# A nanobody against ornithine decarboxylase antizyme

A tryptophan, flanked by a glutamate and a valine on a β-strand, is the landmark of this site on ornithine decarboxylase antizyme from *Pristionchus pacificus*. The binder is a nanobody, a single antibody domain whose framework carries the loops CDR1, CDR2 and CDR3. All structures here are computed, so every effect on binding is a prediction rather than a measurement.

Target sequence: MSSSIVLSNNNSNSNSMSMIGQSPPCCSDVPNTPASEEMTRMVKNVVASWEWVPLGKDKVGIIIPADQDHRQVHKSRFVDLLEFCDETMKVKEVIAVFGRADLTVAAGFPRTLRYVGFRVVAPENFPPTLDATTHFAMTYVV

Starting nanobody: DVQLVESGGGLVQPGGSLRLSCAASESLSSKEFLAWYRQGPGEQRELVAVIRSGSLTIYADSVKGRFTISRDNAKNMVYLLMSNLRPEDTAVYYCNRLNSGPWGQGTQVTVSS

Predicted structure:
Amino acid sequence: MSSSIVLSNNNSNSNSMSMIGQSPPCCSDVPNTPASEEMTRMVKNVVASWEWVPLGKDKVGIIIPADQDHRQVHKSRFVDLLEFCDETMKVKEVIAVFGRADLTVAAGFPRTLRYVGFRVVAPENFPPTLDATTHFAMTYVV
Amino acid sequence: DVQLVESGGGLVQPGGSLRLSCAASESLSSKEFLAWYRQGPGEQRELVAVIRSGSLTIYADSVKGRFTISRDNAKNMVYLLMSNLRPEDTAVYYCNRLNSGPWGQGTQVTVSS
Repeated sequence: MSSSIVLSNNNSNSNSMSMIGQSPPCCSDVPNTPASEEMTRMVKNVVASWEWVPLGKDKVGIIIPADQDHRQVHKSRFVDLLEFCDETMKVKEVIAVFGRADLTVAAGFPRTLRYVGFRVVAPENFPPTLDATTHFAMTYVV
Repeated sequence: DVQLVESGGGLVQPGGSLRLSCAASESLSSKEFLAWYRQGPGEQRELVAVIRSGSLTIYADSVKGRFTISRDNAKNMVYLLMSNLRPEDTAVYYCNRLNSGPWGQGTQVTVSS
């Protein structure tokens, strides 16, 4: 498959496709897609320390501190993020990723996510990009 | 602003190995996520690997098992050890903080017989 964007709805935006050729490699920004930039902004708008990664074609991960205090989470912005993932990013699953495999849903932020509708990802169902020996994950089907 | 400079690229035969280096201009917090990306000819930049604090790593499916990201906080370095290289790994490789810009020059890796 060429490096083409599979289906730009409008067109292959040639400016995005030629980003290497438009900017010298040394100090220039390479333009990201508008959706990718907005995803970063929306994630940071929920909690500034959160990050995101793609986890496959139709899955995204939100990387959350293991000690996240649920009271610091902007709930309406989290709902907005989930809607954006569904409507704009067209993902089927949003996965909360914690860098501690021994977390449970019994207390802390994982418990809050369970009541929101997230479910634990069993180790055998982890996306290939994640390692169940080092991560704990919960998924929300959008 | 922290500057990140990539090096270590080159021409290598299929099945070969390379180690890429990324030097930071100042100390990087152990809480920062650092990442390698790559961009092949005419392709969009894609995430290759992510690391935080040495043990939390995430890899693209296409490189898992072949590439290893690591960091040395004392030296302000991030590394990408690439093994069993394939022609489709040919790209300019970039190091950055996860989901951040701006980008450096990158380092070219060419896998060709």

Residues are numbered sequentially along each chain, without an antibody numbering scheme. Each mutant carries one substitution in the nanobody and is compared with the parent sequence, meaning the best design up to that point.

At the start, the nanobody's Phe33, Leu47, Leu98 and Asn99 meet target strand residues Glu51 to Val53, with Phe33 also touching the target's Ile63. Binder Leu56 rests on target His135, while binder Ile58, Asp61 and Lys64 meet the target loop running from Pro128 to Leu130.

## CDR2 and the target's Leu130 and His135

Q: Is the Ile58Asn mutant predicted to gain or lose affinity relative to the parent sequence?

A: It is predicted to lose a great deal. In the parent, Ile58 of CDR2 packs against the target's Leu130, whereas with asparagine no reliable binding arrangement emerges. A polar amide is probably a poor replacement for a branched hydrocarbon next to leucine.

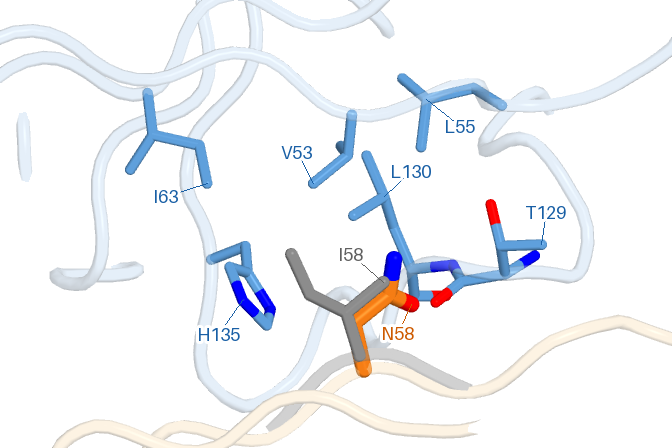
Ile58Asn overlaid on the parent's pose near target Val53, Ile63 and Leu130, with the old side chain gray, the new one orange and target residues blue. Here and below, any dashes link polar atoms that lie close in one sampled model; the description keeps to bonds found in a majority of the models.

Q: Should Arg52Lys be considered a downgrade?

A: No, it is a predicted upgrade. Neither arginine nor lysine at this CDR2 position holds a steady contact with the target, although the nanobody shifts its pose. Both are positively charged, and the contacts do not explain the gain. Lys52 is carried forward in the parent sequence.

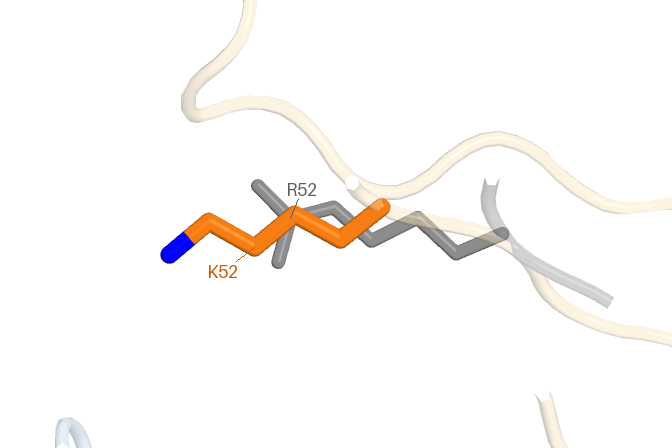
Arg52Lys in close-up, with no target residue near enough to be drawn.

Q: Is Ile58Val expected to be a poorer binder than the parent?

A: Yes, a far poorer one. Ile58 now nestles against the target's Val53, Ile63 and Leu130, and the valine mutant cannot be placed on the target with confidence. Valine is hydrophobic too, but one carbon shorter. Together with the asparagine result, this suggests that the patch needs isoleucine's reach as well as its nonpolar surface.

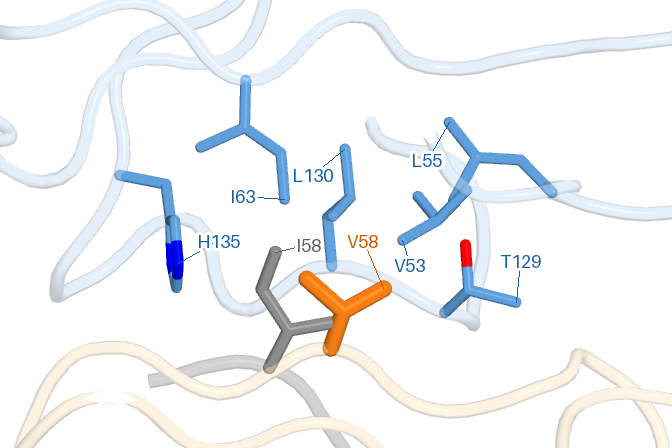
Ile58Val beside the target's Val53, Ile63 and Leu130.

Q: Does Leu56Lys raise or lower the predicted affinity?

A: It lowers it. Leu56 in CDR2 lies against the target's His135. Lysine instead hydrogen bonds to the backbone of target Gly99, and the pose moves. The new bond apparently does not make up for leaving the histidine.

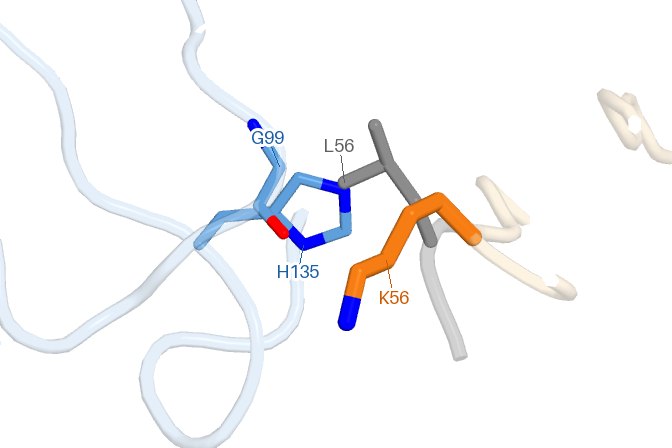
Leu56Lys with the target's Gly99 and His135.

## CDR3 near the target's Pro31 and Val53

Q: Would Ser100Gly be a step down from the parent sequence?

A: Yes, a large predicted step down. Ser100 in CDR3 only grazes the target's Pro31, yet the glycine mutant has no dependable pose. So faint a contact does not account for the result. Glycine may loosen the loop that also presents the binder's Leu98 and Asn99.

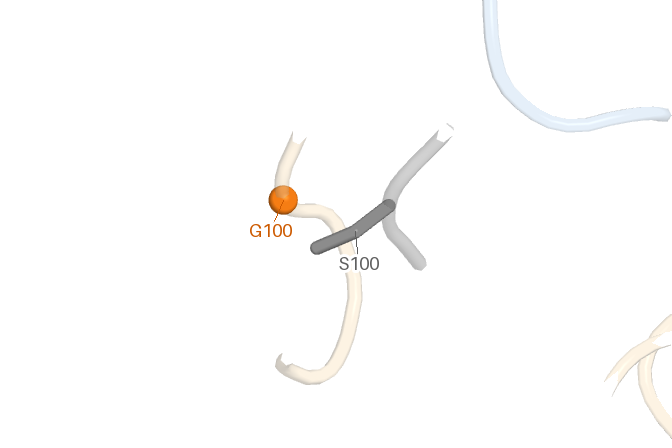
Ser100Gly in close-up, with no target residue within drawing range.

Q: Is Leu98Trp predicted to bind more weakly than the parent?

A: Yes, much more weakly. Leu98 of CDR3 packs against the target's Glu51 and Val53, and with tryptophan the complex is no longer modelled convincingly. The large, rigid indole is probably too bulky for a space that leucine fits.

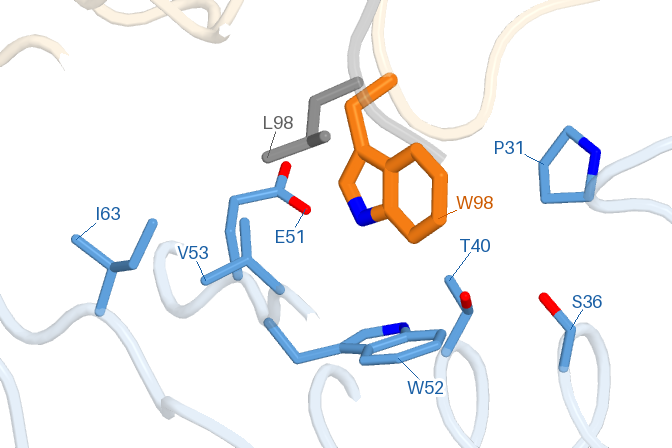
Leu98Trp overlaid on the parent's pose near the target's Glu51, Trp52 and Val53.

## CDR1 and CDR2 along the target's strands

Q: Is Leu56Asn expected to gain or lose affinity?

A: It is expected to gain. The binder's leucine packed against target His135, while asparagine hydrogen bonds to it in a shifted pose. A short, neutral amide may suit the polar imidazole ring better than either a hydrocarbon or the long, charged lysine. Asn56 joins Lys52 in the parent sequence.

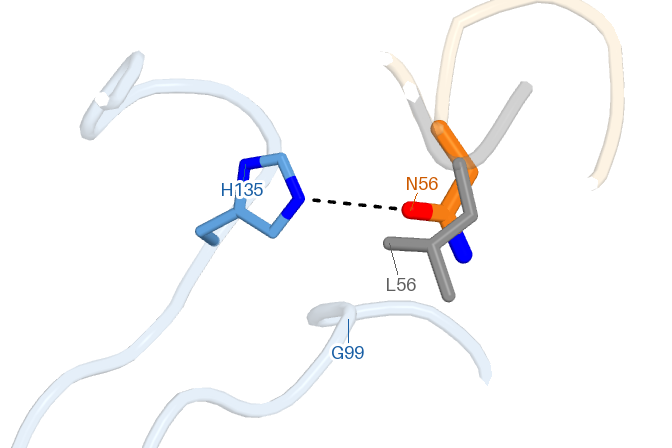
Leu56Asn with the target's Gly99 and His135.

Q: Should we count Phe33Gly as a downgrade?

A: No, the prediction is an upgrade. In this parent, Phe33 of CDR1 leans on the target's Ile63. Glycine gives up that packing, but its backbone hydrogen bonds to the target's Glu51 as the pose changes.

The effects spread further. Binder Lys52 forms a salt bridge with target Glu51, while binder Asn99 loses its hydrogen bond to that glutamate. In the framework, Tyr37 comes to rest on target Pro31 and Gln44 on target Val30. Removing the ring seems to let the nanobody settle into a better fit, and Gly33 is carried forward.

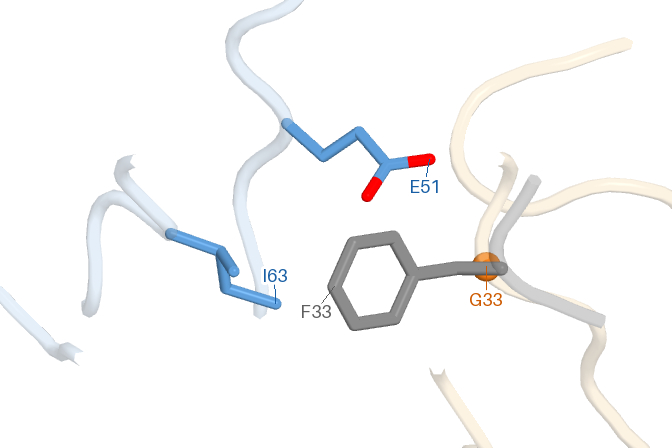
Phe33Gly beside the target's Glu51 and Ile63.

Q: Is Leu34Met a poorer binder in the prediction?

A: No, it is about equivalent. Neither side chain at this CDR1 position makes lasting contact with the target, so exchanging one hydrophobic residue for another plausibly leaves the interface alone. The parent keeps Leu34.

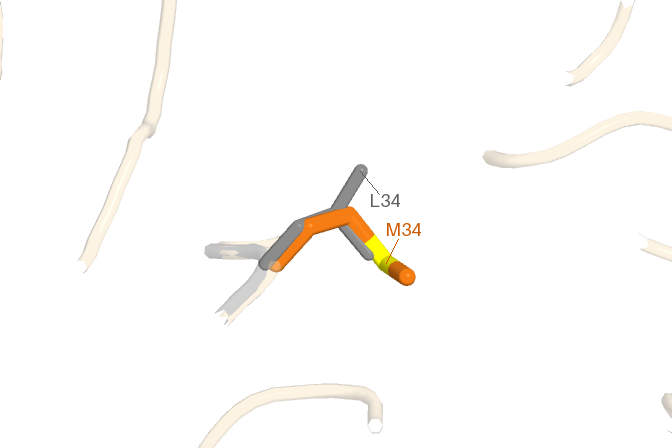
Leu34Met in close-up, with no target residue close enough to appear.

Q: Does Gly33Leu strengthen or weaken predicted binding?

A: It weakens it greatly. Leucine packs on the target's Glu51 and Ile63, replacing glycine's backbone hydrogen bond to Glu51, and the pose shifts. Binder Lys52 loses both its salt bridge to Glu51 and its packing on Ile63, and framework Arg45 leaves the target's Pro31. A side chain here appears to cost more among its neighbors than it earns itself.

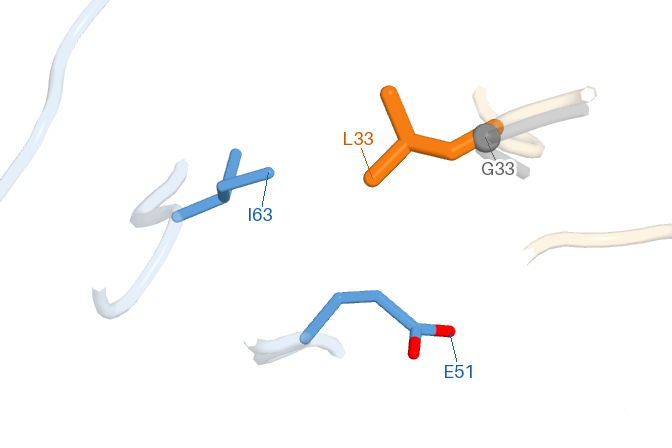
Gly33Leu beside the target's Glu51 and Ile63.

Q: Is Asn56His a step backward from the parent sequence?

A: No, it is predicted to be essentially a lateral move. In the current pose, the binder's Asn56 only brushes target Gly99, Thr134 and His135. Histidine packs on Gly99 and His135 and hydrogen bonds to the latter, while binder Ile58 picks up target Ile63. The added contacts bring no clear gain, and the position seems to accept either polar residue. Asn56 stays.

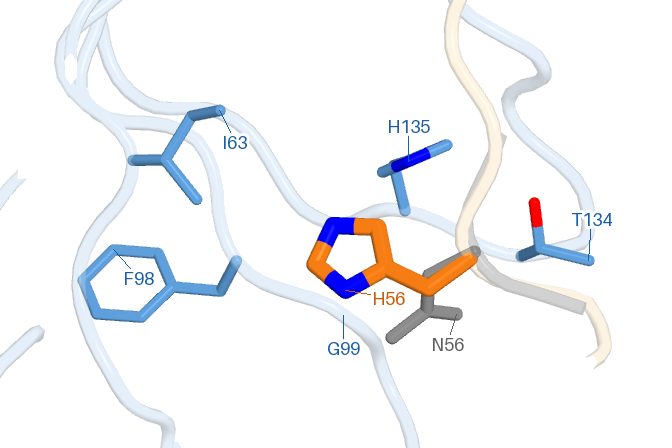
Asn56His among the target's Gly99, Thr134 and His135.

Q: Is Val50Phe expected to bind less well than the parent?

A: Yes, far less well. The binder's Val50, in CDR2, makes only light contact with target Val53. Phenylalanine reaches target Ile63, but the pose shifts and binder Lys52 loses its own packing on that residue. The ring probably crowds a spot that is already occupied.

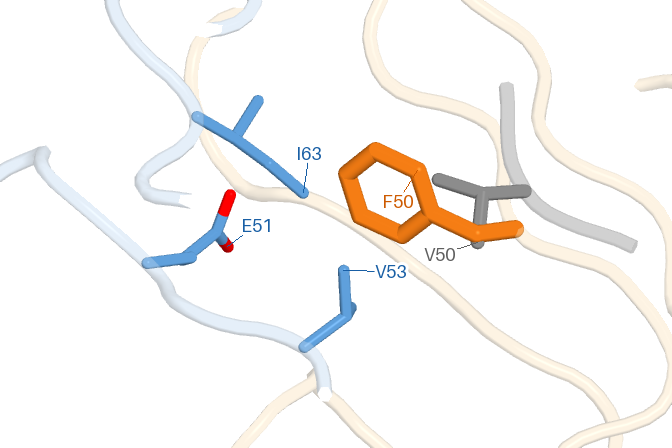
Val50Phe near the target's Glu51, Val53 and Ile63.

## Around the target's Glu51 and Trp52

Q: Is Asn99Asp predicted to gain or lose affinity?

A: It is predicted to lose heavily. Asn99 of CDR3 packs against the target's Thr40, Glu51 and Trp52 and hydrogen bonds to the Trp52 backbone. Aspartate yields no trustworthy pose. It has nearly the same shape, but it lacks the amide's hydrogen bond donor and would bring a negative charge close to Glu51, either of which could be responsible.

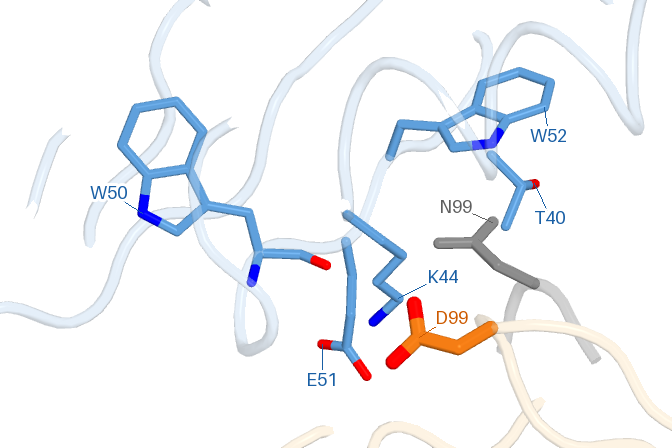
Asn99Asp overlaid on the parent's pose near the target's Thr40, Glu51 and Trp52.

Q: Should Asn99Leu be regarded as a downgrade?

A: Yes, a severe one in the prediction. This mutant also fails to settle into a credible complex. Leucine is similar in size and uncharged, but its side chain cannot hydrogen bond to the backbone of target Trp52. Since aspartate fares badly too, the amide itself is likely what matters.

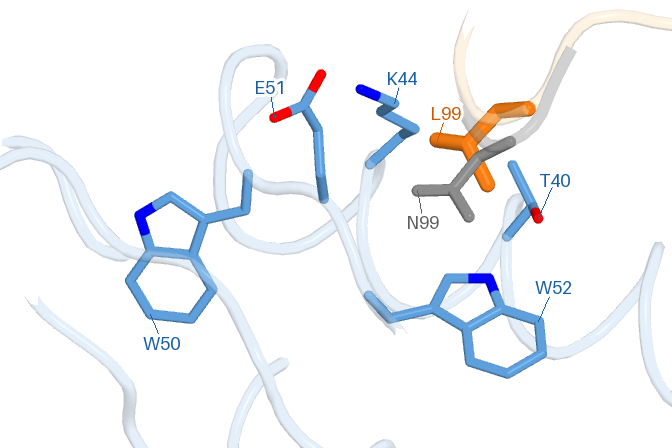
Asn99Leu overlaid on the parent's pose beside the target's Thr40, Glu51 and Trp52.

Q: Is Gly33His modelled as a poorer binder than the parent?

A: Yes, it is poorer. Histidine packs on the target's Ile63 in place of glycine's backbone bond to Glu51, and the pose moves. Binder Lys52 again loses its salt bridge to Glu51 and its contact with Ile63, and binder Asn99 stops packing on Glu51. Phenylalanine, leucine and histidine all trail glycine, which suggests that this position is best left without a side chain.

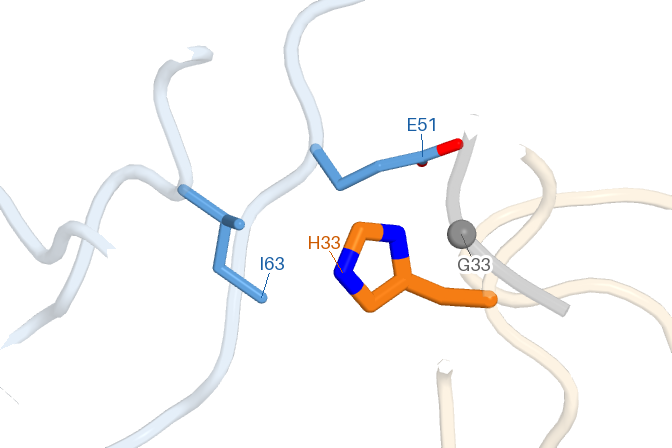
Gly33His beside the target's Glu51 and Ile63.

## The whole interface

The best design combines Arg52Lys, Leu56Asn and Phe33Gly. It is predicted to bind far better than the starting nanobody, and its interface is modelled with confidence.

Final nanobody: DVQLVESGGGLVQPGGSLRLSCAASESLSSKEGLAWYRQGPGEQRELVAVIKSGSNTIYADSVKGRFTISRDNAKNMVYLLMSNLRPEDTAVYYCNRLNSGPWGQGTQVTVSS

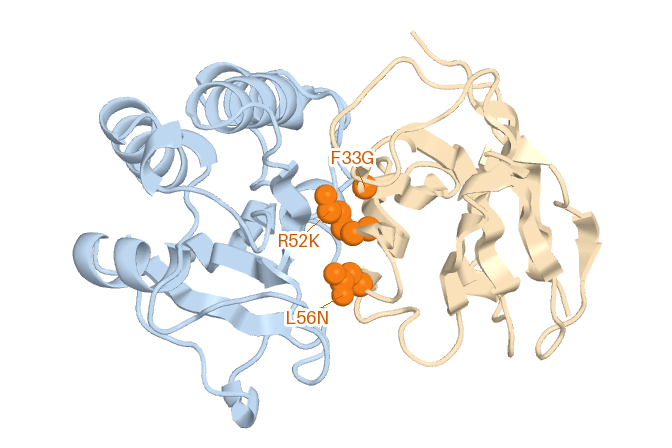
The final complex, with the target pale blue, the binder pale orange and the side chains that differ from the start shown as orange spheres.

The predictions favor a binder organized around the target's Glu51, Trp52 and Val53. Glycine at binder position 33 offers its backbone to Glu51, and lysine at 52 pairs with the same glutamate while packing on target Ile63. In CDR3, the preference is for leucine at 98 against Glu51 and Val53, an asparagine amide at 99 for the Trp52 backbone, and serine over glycine at 100.

In CDR2, the models favor isoleucine at 58 against the target's Thr129 and Leu130, the compact valine at 50, and a polar residue such as asparagine or histidine at 56, near target His135.

The surrounding contacts come from positions that were not varied. Binder Tyr37, Gln44, Arg45 and Trp103 cover the target loop from Val30 to Asn32, and Leu47 rests on target Val53 and Pro54. Binder Tyr59, Asp61 and Lys64 hold the target's Pro128 and Thr129. Binder Glu46 sits near target Asp29, a like-charge pairing whose cost is untested.

The predictions argue against a side chain at binder position 33, large aromatic rings at 50 or 98, lysine at 56, a shorter or polar residue at 58, and loss of the amide at 99. A new contact is a poor trade if it displaces the binder's Lys52 from the target's Glu51 or Ile63.